The starting design was a 122-residue nanobody (VHH) modelled against an antibiotic biosynthesis monooxygenase from Gammaproteobacteria. All structures and binding changes were computed by a predictive model, not measured.

Target sequence: MSAPDTPLVFYVKLQVKPERVQDWLDALHTLVDRMADEPAFVSCDLHRDAQDPTLFTLYERWNEASVEDFLAHQSTDYRAAYDALLPELLQRPREPQVLELLQSWR

Starting sequence: QVQLQESGGGLVQAGGSLRLSCAASGSIFSSNNFGWYRQAPGKEREFVATITSSGSTYYADSVKGRFTISRDNAKNTVYLQMNSLKPEDTAVYYCAVFVYRAEFPGTIDYYWGQGTQVTVSS

Predicted starting complex, target first:
């Protein structure tokens, strides 16, 4: 069993300005390509809402023991670059949630 | 509490230069990331440049090669050197600091200055 026993899970909602969707997707791809090289990275799924083409969600899984440990690794230059663009690209501040895995079915 | 004051704006002819300053009050200057943004009449505020606490910089494509962001931690001041100015650079320029809230992971509070006007005439 690798540690931690369950990944840390984040769910992030982003409402992107209609005219800036491609710009945001490009910025997101740049960010996630760098995050994917981090030792704790497990996965990041990007979805678009089926009814609202400007609403996106990220489902992120990380091998971190706690939210505190996760936050200790978030001071990276590429995160800062992405964060600096968000006021221009988003209609409103992003909405992050920390999730706890209760059960998986396969 | 963090307060930001921009200065150095003014009227300049195309091709000219200006240096903007952003003085930060408060105790947390050296640990925070800063950015410059601008808003032209009738347009939404847009990103210009950012500088991290470690000194890394990033620029909007429209200003790369012409603008340089820098910081002086001893003076609690962020600068924007603007060279080869064009009429399209006319805007109110705002300084911002990015504050990450540890108790709400992933949440960023952006604090904005009052802005300084830059006008580039042809």
């Amino acid at each position: 069993m690798s540690a931690p026993d369950t990944p840390l899970v984040f769910y992030v909602k982003l409402q992107v300005k209609p005219e800036r969707v491609q710009d945001w997707l490009d910025a997101l791809h740049t960010l996630v390509d760098r995050m994917a090289d981090e030792p704790a990275f497990v996965s990041c799924d990007l979805h678009r809402d089926a009814q609202d083409p400007t609403l996106f969600t990220l489902y992120e899984r990380w091998n971190e023991a706690s939210v505190e440990d996760f936050l200790a690794h978030q001071s990276t230059d590429y995160r800062a670059a992405y964060d600096a663009l968000l006021p221009e690209l988003l209609q409103r501040p992003r909405e992050p949630q920390v999730l706890e895995l209760l059960q998986s079915w396969r | 509490q963090v307060q930001l004051q921009e200065s150095g704006g003014g009227l300049v002819q195309a091709g000219g230069s200006l240096r903007l300053s952003c003085a930060a009050s408060g105790s947390i200057f050296s640990s925070n990331n800063f950015g410059w943004y601008r808003q032209a009449p009738g347009k939404e505020r847009e990103f210009v440049a950012t500088i991290t606490s470690s000194g890394s910089t990033y620029y909007a494509d429209s200003v790369k090669g012409r603008f340089t962001i820098s910081r002086d931690n001893a003076k609690n001041t962020v600068y924007l050197q603007m060279n080869s100015l064009k009429p399209e650079d006319t805007a109110v320029y705002y300084c911002a600091v990015f504050v990450y809230r540890a108790e709400f992971p992933g949440t960023i509070d952006y604090y904005w200055g009052q802005g300084t006007q830059v006008t580039v005439s042809s």

Numbering is sequential along each chain, not an antibody scheme. The binder lay across the largely helical target segment from Asp77 to Glu88. Its framework residues Tyr37, Phe47 and Trp112 met the end from Ala84 onward, while CDR2 reached target Asp77. CDR3 covered target Asp83 and extended to Val67, Arg94 and Val98. Each design was made from the best one so far, called the parent sequence.

## Design 1

N33Y/T52S changed two binder residues that only grazed the target, Asn33 at Ala80 and Thr52 at Asp77 and Ala80. Judged against the parent sequence, the predicted hold was far looser. No reliable pose emerged, so contacts could not explain the loss.

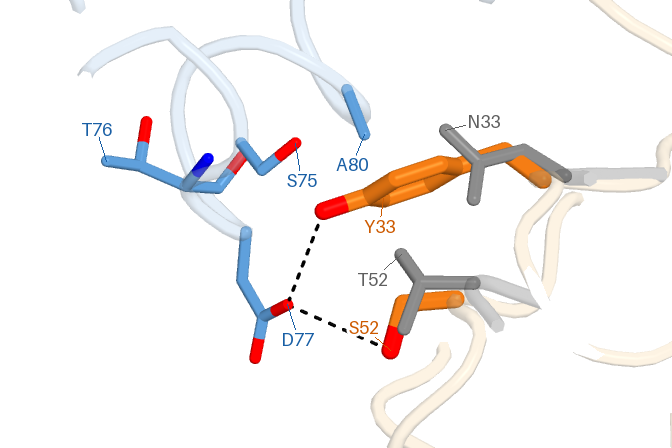
N33Y/T52S near target Asp77 and Ala80, with old side chains gray, new ones orange and target residues blue. Dashes in these pictures mark polar contacts in a single prediction; only those that persist from model to model count as bonds in the text.

## Design 2

F98R/P105I altered CDR3, where Phe98 rested on target Asp83 and Ala84, and Pro105 on target Val67 and Val98. With these changes, predicted binding went down sharply. The binder could not be placed with confidence, and neither change could be singled out.

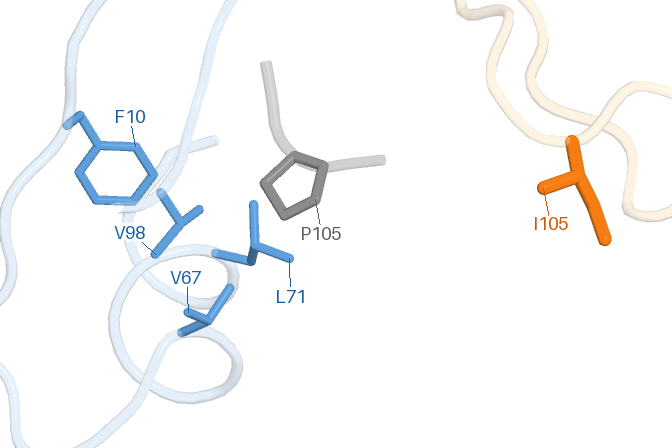
P105I laid onto the parent's pose, with target Phe10, Val67, Leu71 and Val98.

## Design 3

S56Y/I108H replaced CDR2 Ser56, hydrogen-bonded to target Asp77, and CDR3 Ile108, which lay against target Asp83. The pair was a large loss for predicted binding. The pose was uncertain, although rings may have fitted poorly at one or both sites.

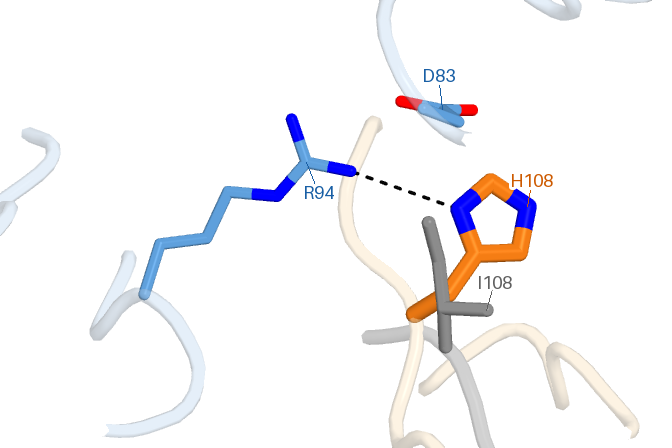
I108H with target Asp83 and Arg94.

## Design 4

N33W/Y58M changed CDR1 Asn33, at the edge of target Ala80, and CDR2 Tyr58, which covered target Asp77 and Ala81. The computed verdict was a severely impaired binder. With no dependable pose, crowding at position 33 and loss of the Tyr58 ring both remained possible causes.

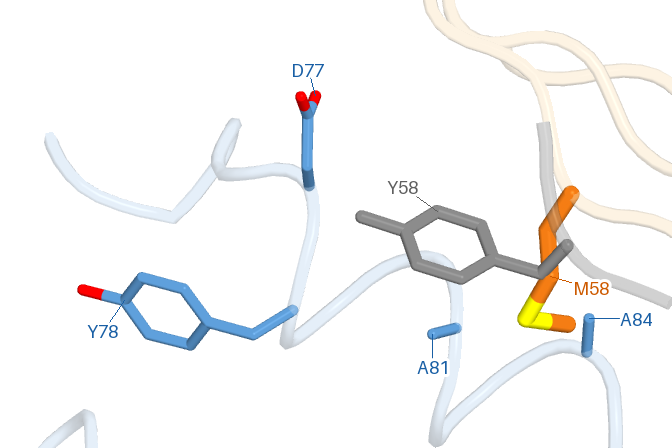
Y58M with target Asp77, Tyr78, Ala81 and Ala84.

## Design 5

S56R/Y110Q replaced Ser56, bonded to target Asp77, and CDR3 Tyr110, which hydrogen-bonded to the target Asp83 backbone and leaned on Pro87. Relative to the parent sequence, the modelled hold was much looser. No clear pose was found; disturbing two hydrogen-bonding sites together may have been costly.

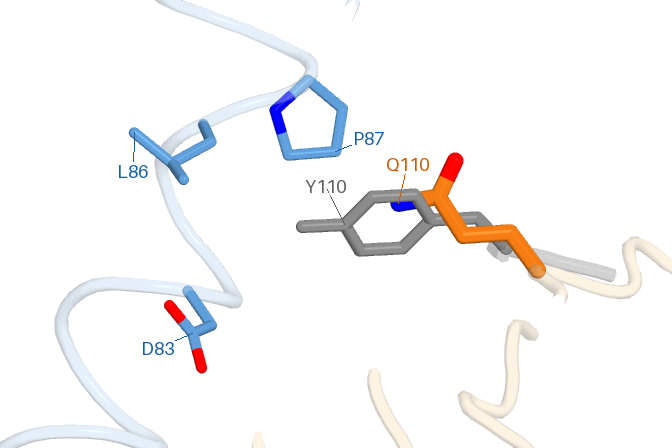
Y110Q laid onto the parent's pose, with target Asp83, Leu86 and Pro87.

## Design 6

N33V/Y110H changed Asn33, near target Ala80, and Tyr110, which spanned target Asp83 and Pro87. Predicted binding fell steeply. The placement was again unreliable, but histidine may have been too short to reproduce the tyrosine's hydrogen bond. The starting design remained the parent sequence.

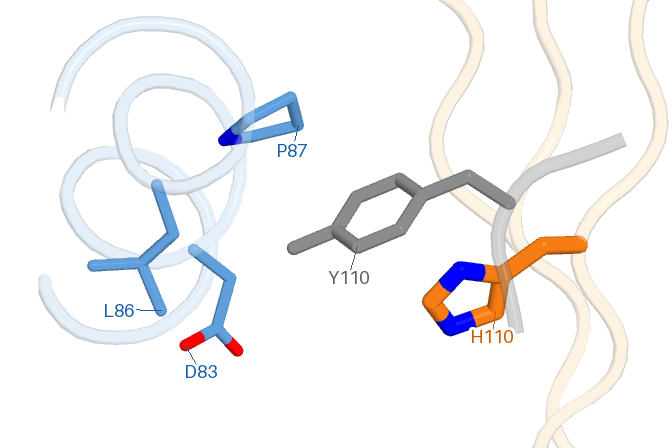
Y110H laid onto the parent's pose, with target Asp83, Leu86 and Pro87.

## Design 7

Y100R/G106W altered two CDR3 residues. Tyr100 had touched and hydrogen-bonded to target Asp83, and Gly106 had made a backbone hydrogen bond to target Arg94. The pair was a gain for predicted binding, and this design became the parent sequence.

Arg100 formed a salt bridge with Asp83. Trp106 kept the backbone bond and settled against target Phe10, Phe70, Pro96 and Val98. Binder Thr52 gained a hydrogen bond to target Asp77, while binder Pro105 left Val67 and Val98. Charge pairing and burial of a hydrophobic patch could each have helped, but their contributions were not separated.

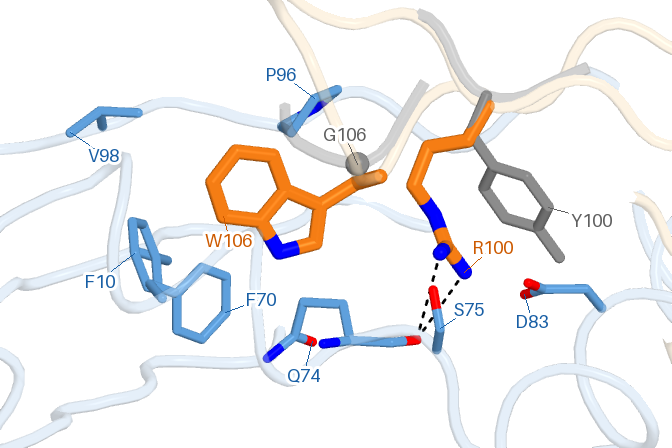
Y100R/G106W with target Phe10, Phe70, Asp83, Pro96 and Val98.

## Design 8

F98D/Y110F replaced Phe98, seated on target Asp83 and Ala84, and Tyr110, the partner of the Asp83 backbone and Pro87. The predicted result was a greatly impaired binder. Asp98 made no stable contact, and Phe110 retained Pro87 but lacked the hydroxyl for the hydrogen bond. The lost contacts, and an added negative charge near Asp83, were plausible causes.

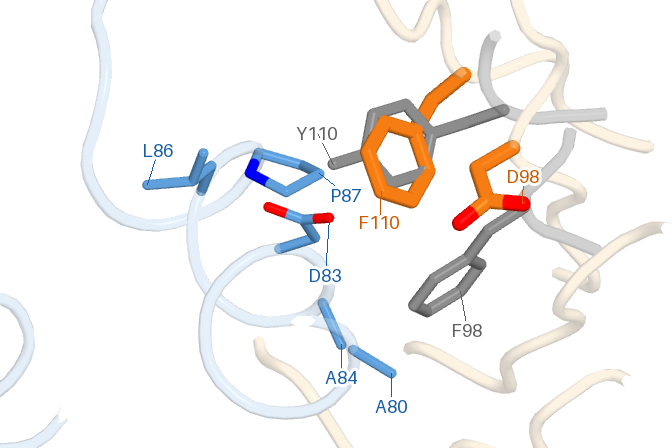
F98D/Y110F with target Asp83, Ala84 and Pro87.

## Design 9

N33Y/Y58R/R100I changed Asn33, now against target Ala80, Tyr58, on target Asp77 and Ala81, and Arg100, paired with target Asp83. Compared with the parent sequence, the predicted hold was far weaker. No trustworthy pose resulted. Isoleucine cannot form the salt bridge, but the other two changes may also have mattered.

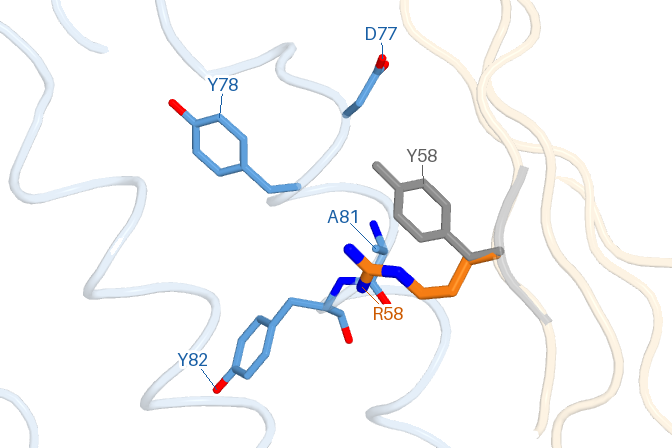
Y58R laid onto the parent's pose, with target Asp77, Tyr78, Ala81 and Tyr82.

## Design 10

F98L/P105S replaced Phe98, on target Asp83 and Ala84, and Pro105, which now lay on target Leu71. With both made, computed binding went down. Leu98 kept both partners, whereas Ser105 only brushed target Pro96, and binder Thr52 lost Asp77 and Ala80. Removing proline may have loosened the loop, though an effect of leucine was not excluded.

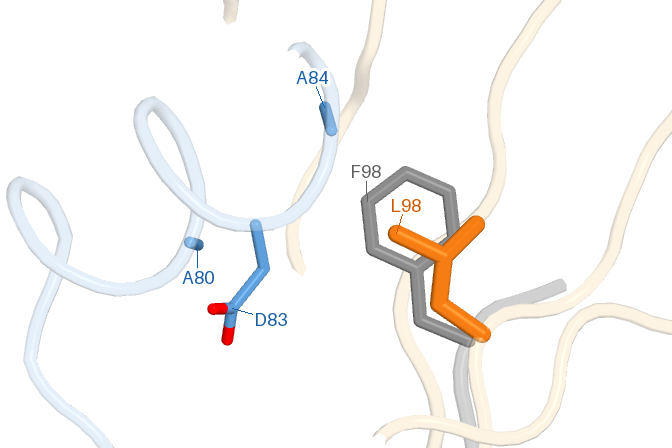
F98L with target Ala80, Asp83 and Ala84.

## Design 11

S54Y/Y58I/Y110N changed CDR2 Ser54, hydrogen-bonded to target Asp77, along with Tyr58, on target Asp77 and Ala81, and Tyr110, on target Asp83 and Pro87. The combination was a loss for predicted binding. Tyr54 met target Ser75, Ile58 met Ala80 and Ala81, and Asn110 scarcely reached Pro87. Binder positions 52, 54 and 110 all lost hydrogen bonds, which probably outweighed the new packing.

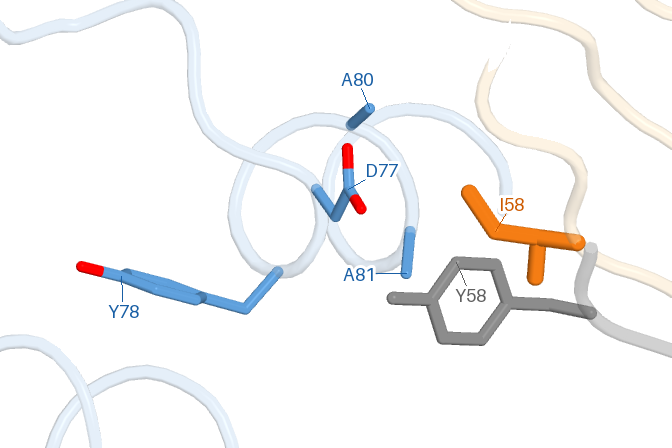
Y58I with target Asp77, Tyr78, Ala80 and Ala81.

## Design 12

S56D/F98S replaced Ser56, bonded to target Asp77, and Phe98, over target Asp83 and Ala84. The modelled verdict was an impaired binder. Asp56 put a negative charge beside Asp77, binder Thr52 disengaged, and Ser98 found no lasting partner. Repulsion and lost packing likely outweighed the contacts added by binder Pro105 and Trp106.

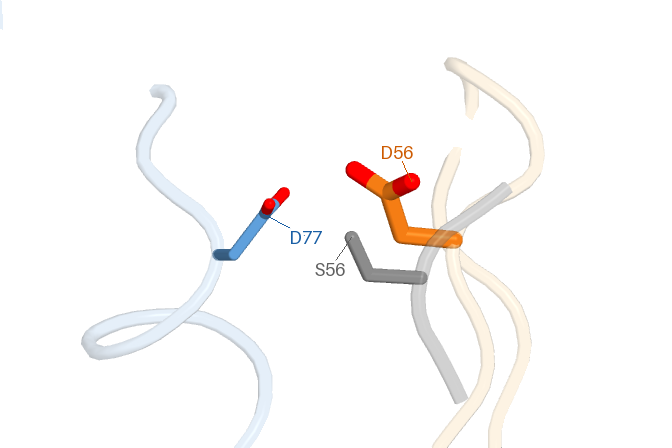
S56D with target Asp77.

## Design 13

W106M/I108G changed Trp106, which covered the target's hydrophobic patch and bonded to Arg94, and Ile108, against target Asp83. Beside the parent sequence, the predicted hold was much looser. Met106 still touched target Phe10, Val12, Phe70 and Pro96, but the backbone bond to Arg94 disappeared and Gly108 made no consistent contact. Glycine may have left the loop too flexible, although its effect was not isolated.

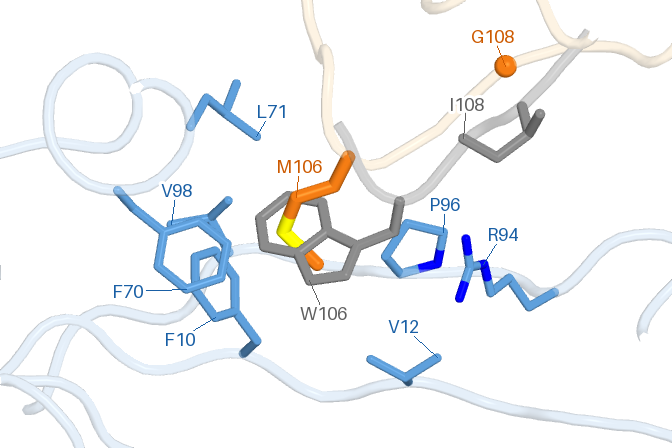
W106M/I108G with target Phe10, Val12, Phe70, Arg94 and Pro96.

## Design 14

T50I/S56D/F98Y replaced CDR2 Thr50, on target Ala84, Ser56, bonded to target Asp77, and Phe98, on target Asp83 and Ala84. Predicted binding dropped sharply. Ile50 contacted Ala80 and Ala84, and Tyr98 kept only Ala84. As in design 12, Asp56 sat beside Asp77 and binder Thr52 lost its contacts, again suggesting charge repulsion.

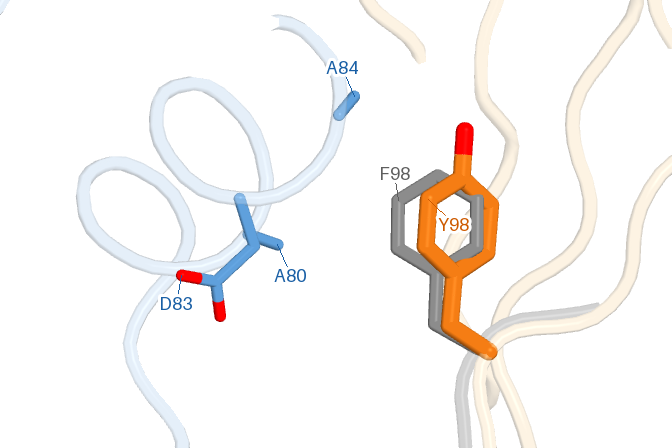
F98Y with target Ala80, Asp83 and Ala84.

## Design 15

F98I/F104L, still built on design 7, changed Phe98, on target Asp83 and Ala84, and CDR3 Phe104, which had no regular partner. The pair was a gain for predicted binding and was carried forward.

Ile98 touched only Ala84, and Leu104 grazed target Leu71. Binder Pro105 gained target Phe10, Phe70 and Val98, while Thr52 and Trp106 gave up some packing. The benefit may have come from reseating the loop, since the new side chains added little direct contact.

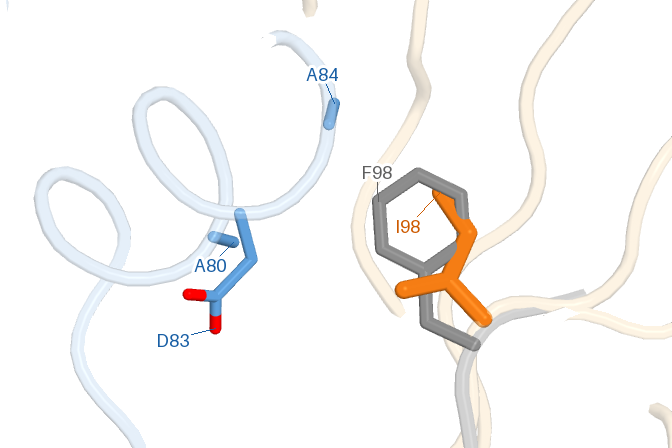
F98I with target Ala80, Asp83 and Ala84.

## Design 16

A102R/W106P/T107A altered CDR3, where Ala102 and Thr107 lightly touched target Leu71 and Pro96, respectively. Trp106 contacted target Phe10, Val12, Glu60, Phe70, Arg94 and Pro96. The computed verdict was an improved binder, and the changes were kept.

Pro106 retained Phe10, Phe70 and the backbone bond to Arg94, while Arg102 and Ala107 stayed peripheral. Binder Tyr37 and Thr52 gained packing, and Pro105 left Phe10 and Phe70. Proline may have stiffened the loop in a suitable shape, but the contacts alone did not explain the gain or assign it to one change.

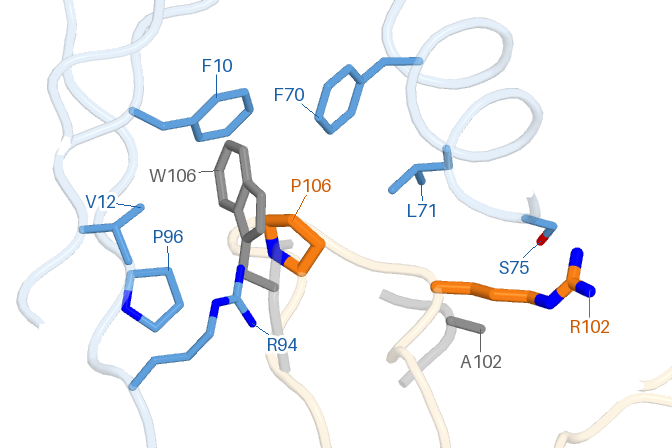
W106P and A102R with target Phe10, Phe70, Leu71 and Arg94.

## The resulting interface

Design 16 was the best overall. It carried F98I/Y100R/A102R/F104L/G106P/T107A, all in CDR3, and was predicted to bind far better than the starting design, with a confidently modelled interface.

Final sequence: QVQLQESGGGLVQAGGSLRLSCAASGSIFSSNNFGWYRQAPGKEREFVATITSSGSTYYADSVKGRFTISRDNAKNTVYLQMNSLKPEDTAVYYCAVIVRRRELPPAIDYYWGQGTQVTVSS

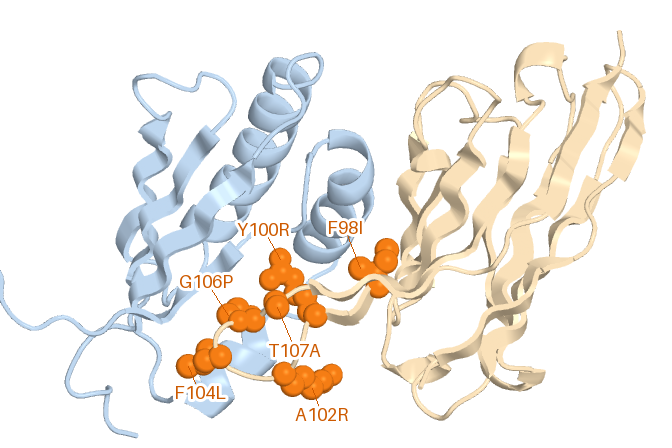
The final complex, with the target pale blue, the binder pale orange and side chains that differ from the start as orange spheres.

The predictions favored small hydroxyl side chains around target Asp77, supplied by binder Thr52, Ser54 and Ser56, with Tyr58 covering nearby Ala81. At target Asp83 they favored a positive partner, Arg100, supported by Ile108 packing and the Tyr110 hydrogen bond to the target backbone. Binder Ile98 and the framework aromatics supplied nonpolar cover for target Ala84 and Pro87.

The target patch around Phe10, Phe70 and Pro96 suited a hydrophobic loop tip, finally Leu104, Pro105 and Pro106, that preserved the backbone bond to target Arg94. A large side chain at position 106 was not required.

The predictions disfavored designs that placed acidic residues beside target Asp77 or Asp83, enlarged the CDR2 serines, put polar side chains at binder position 98, or replaced binder Asn33, Tyr58, Pro105, Ile108 or Tyr110. Because every design combined changes, these preferences remain inferences about individual positions.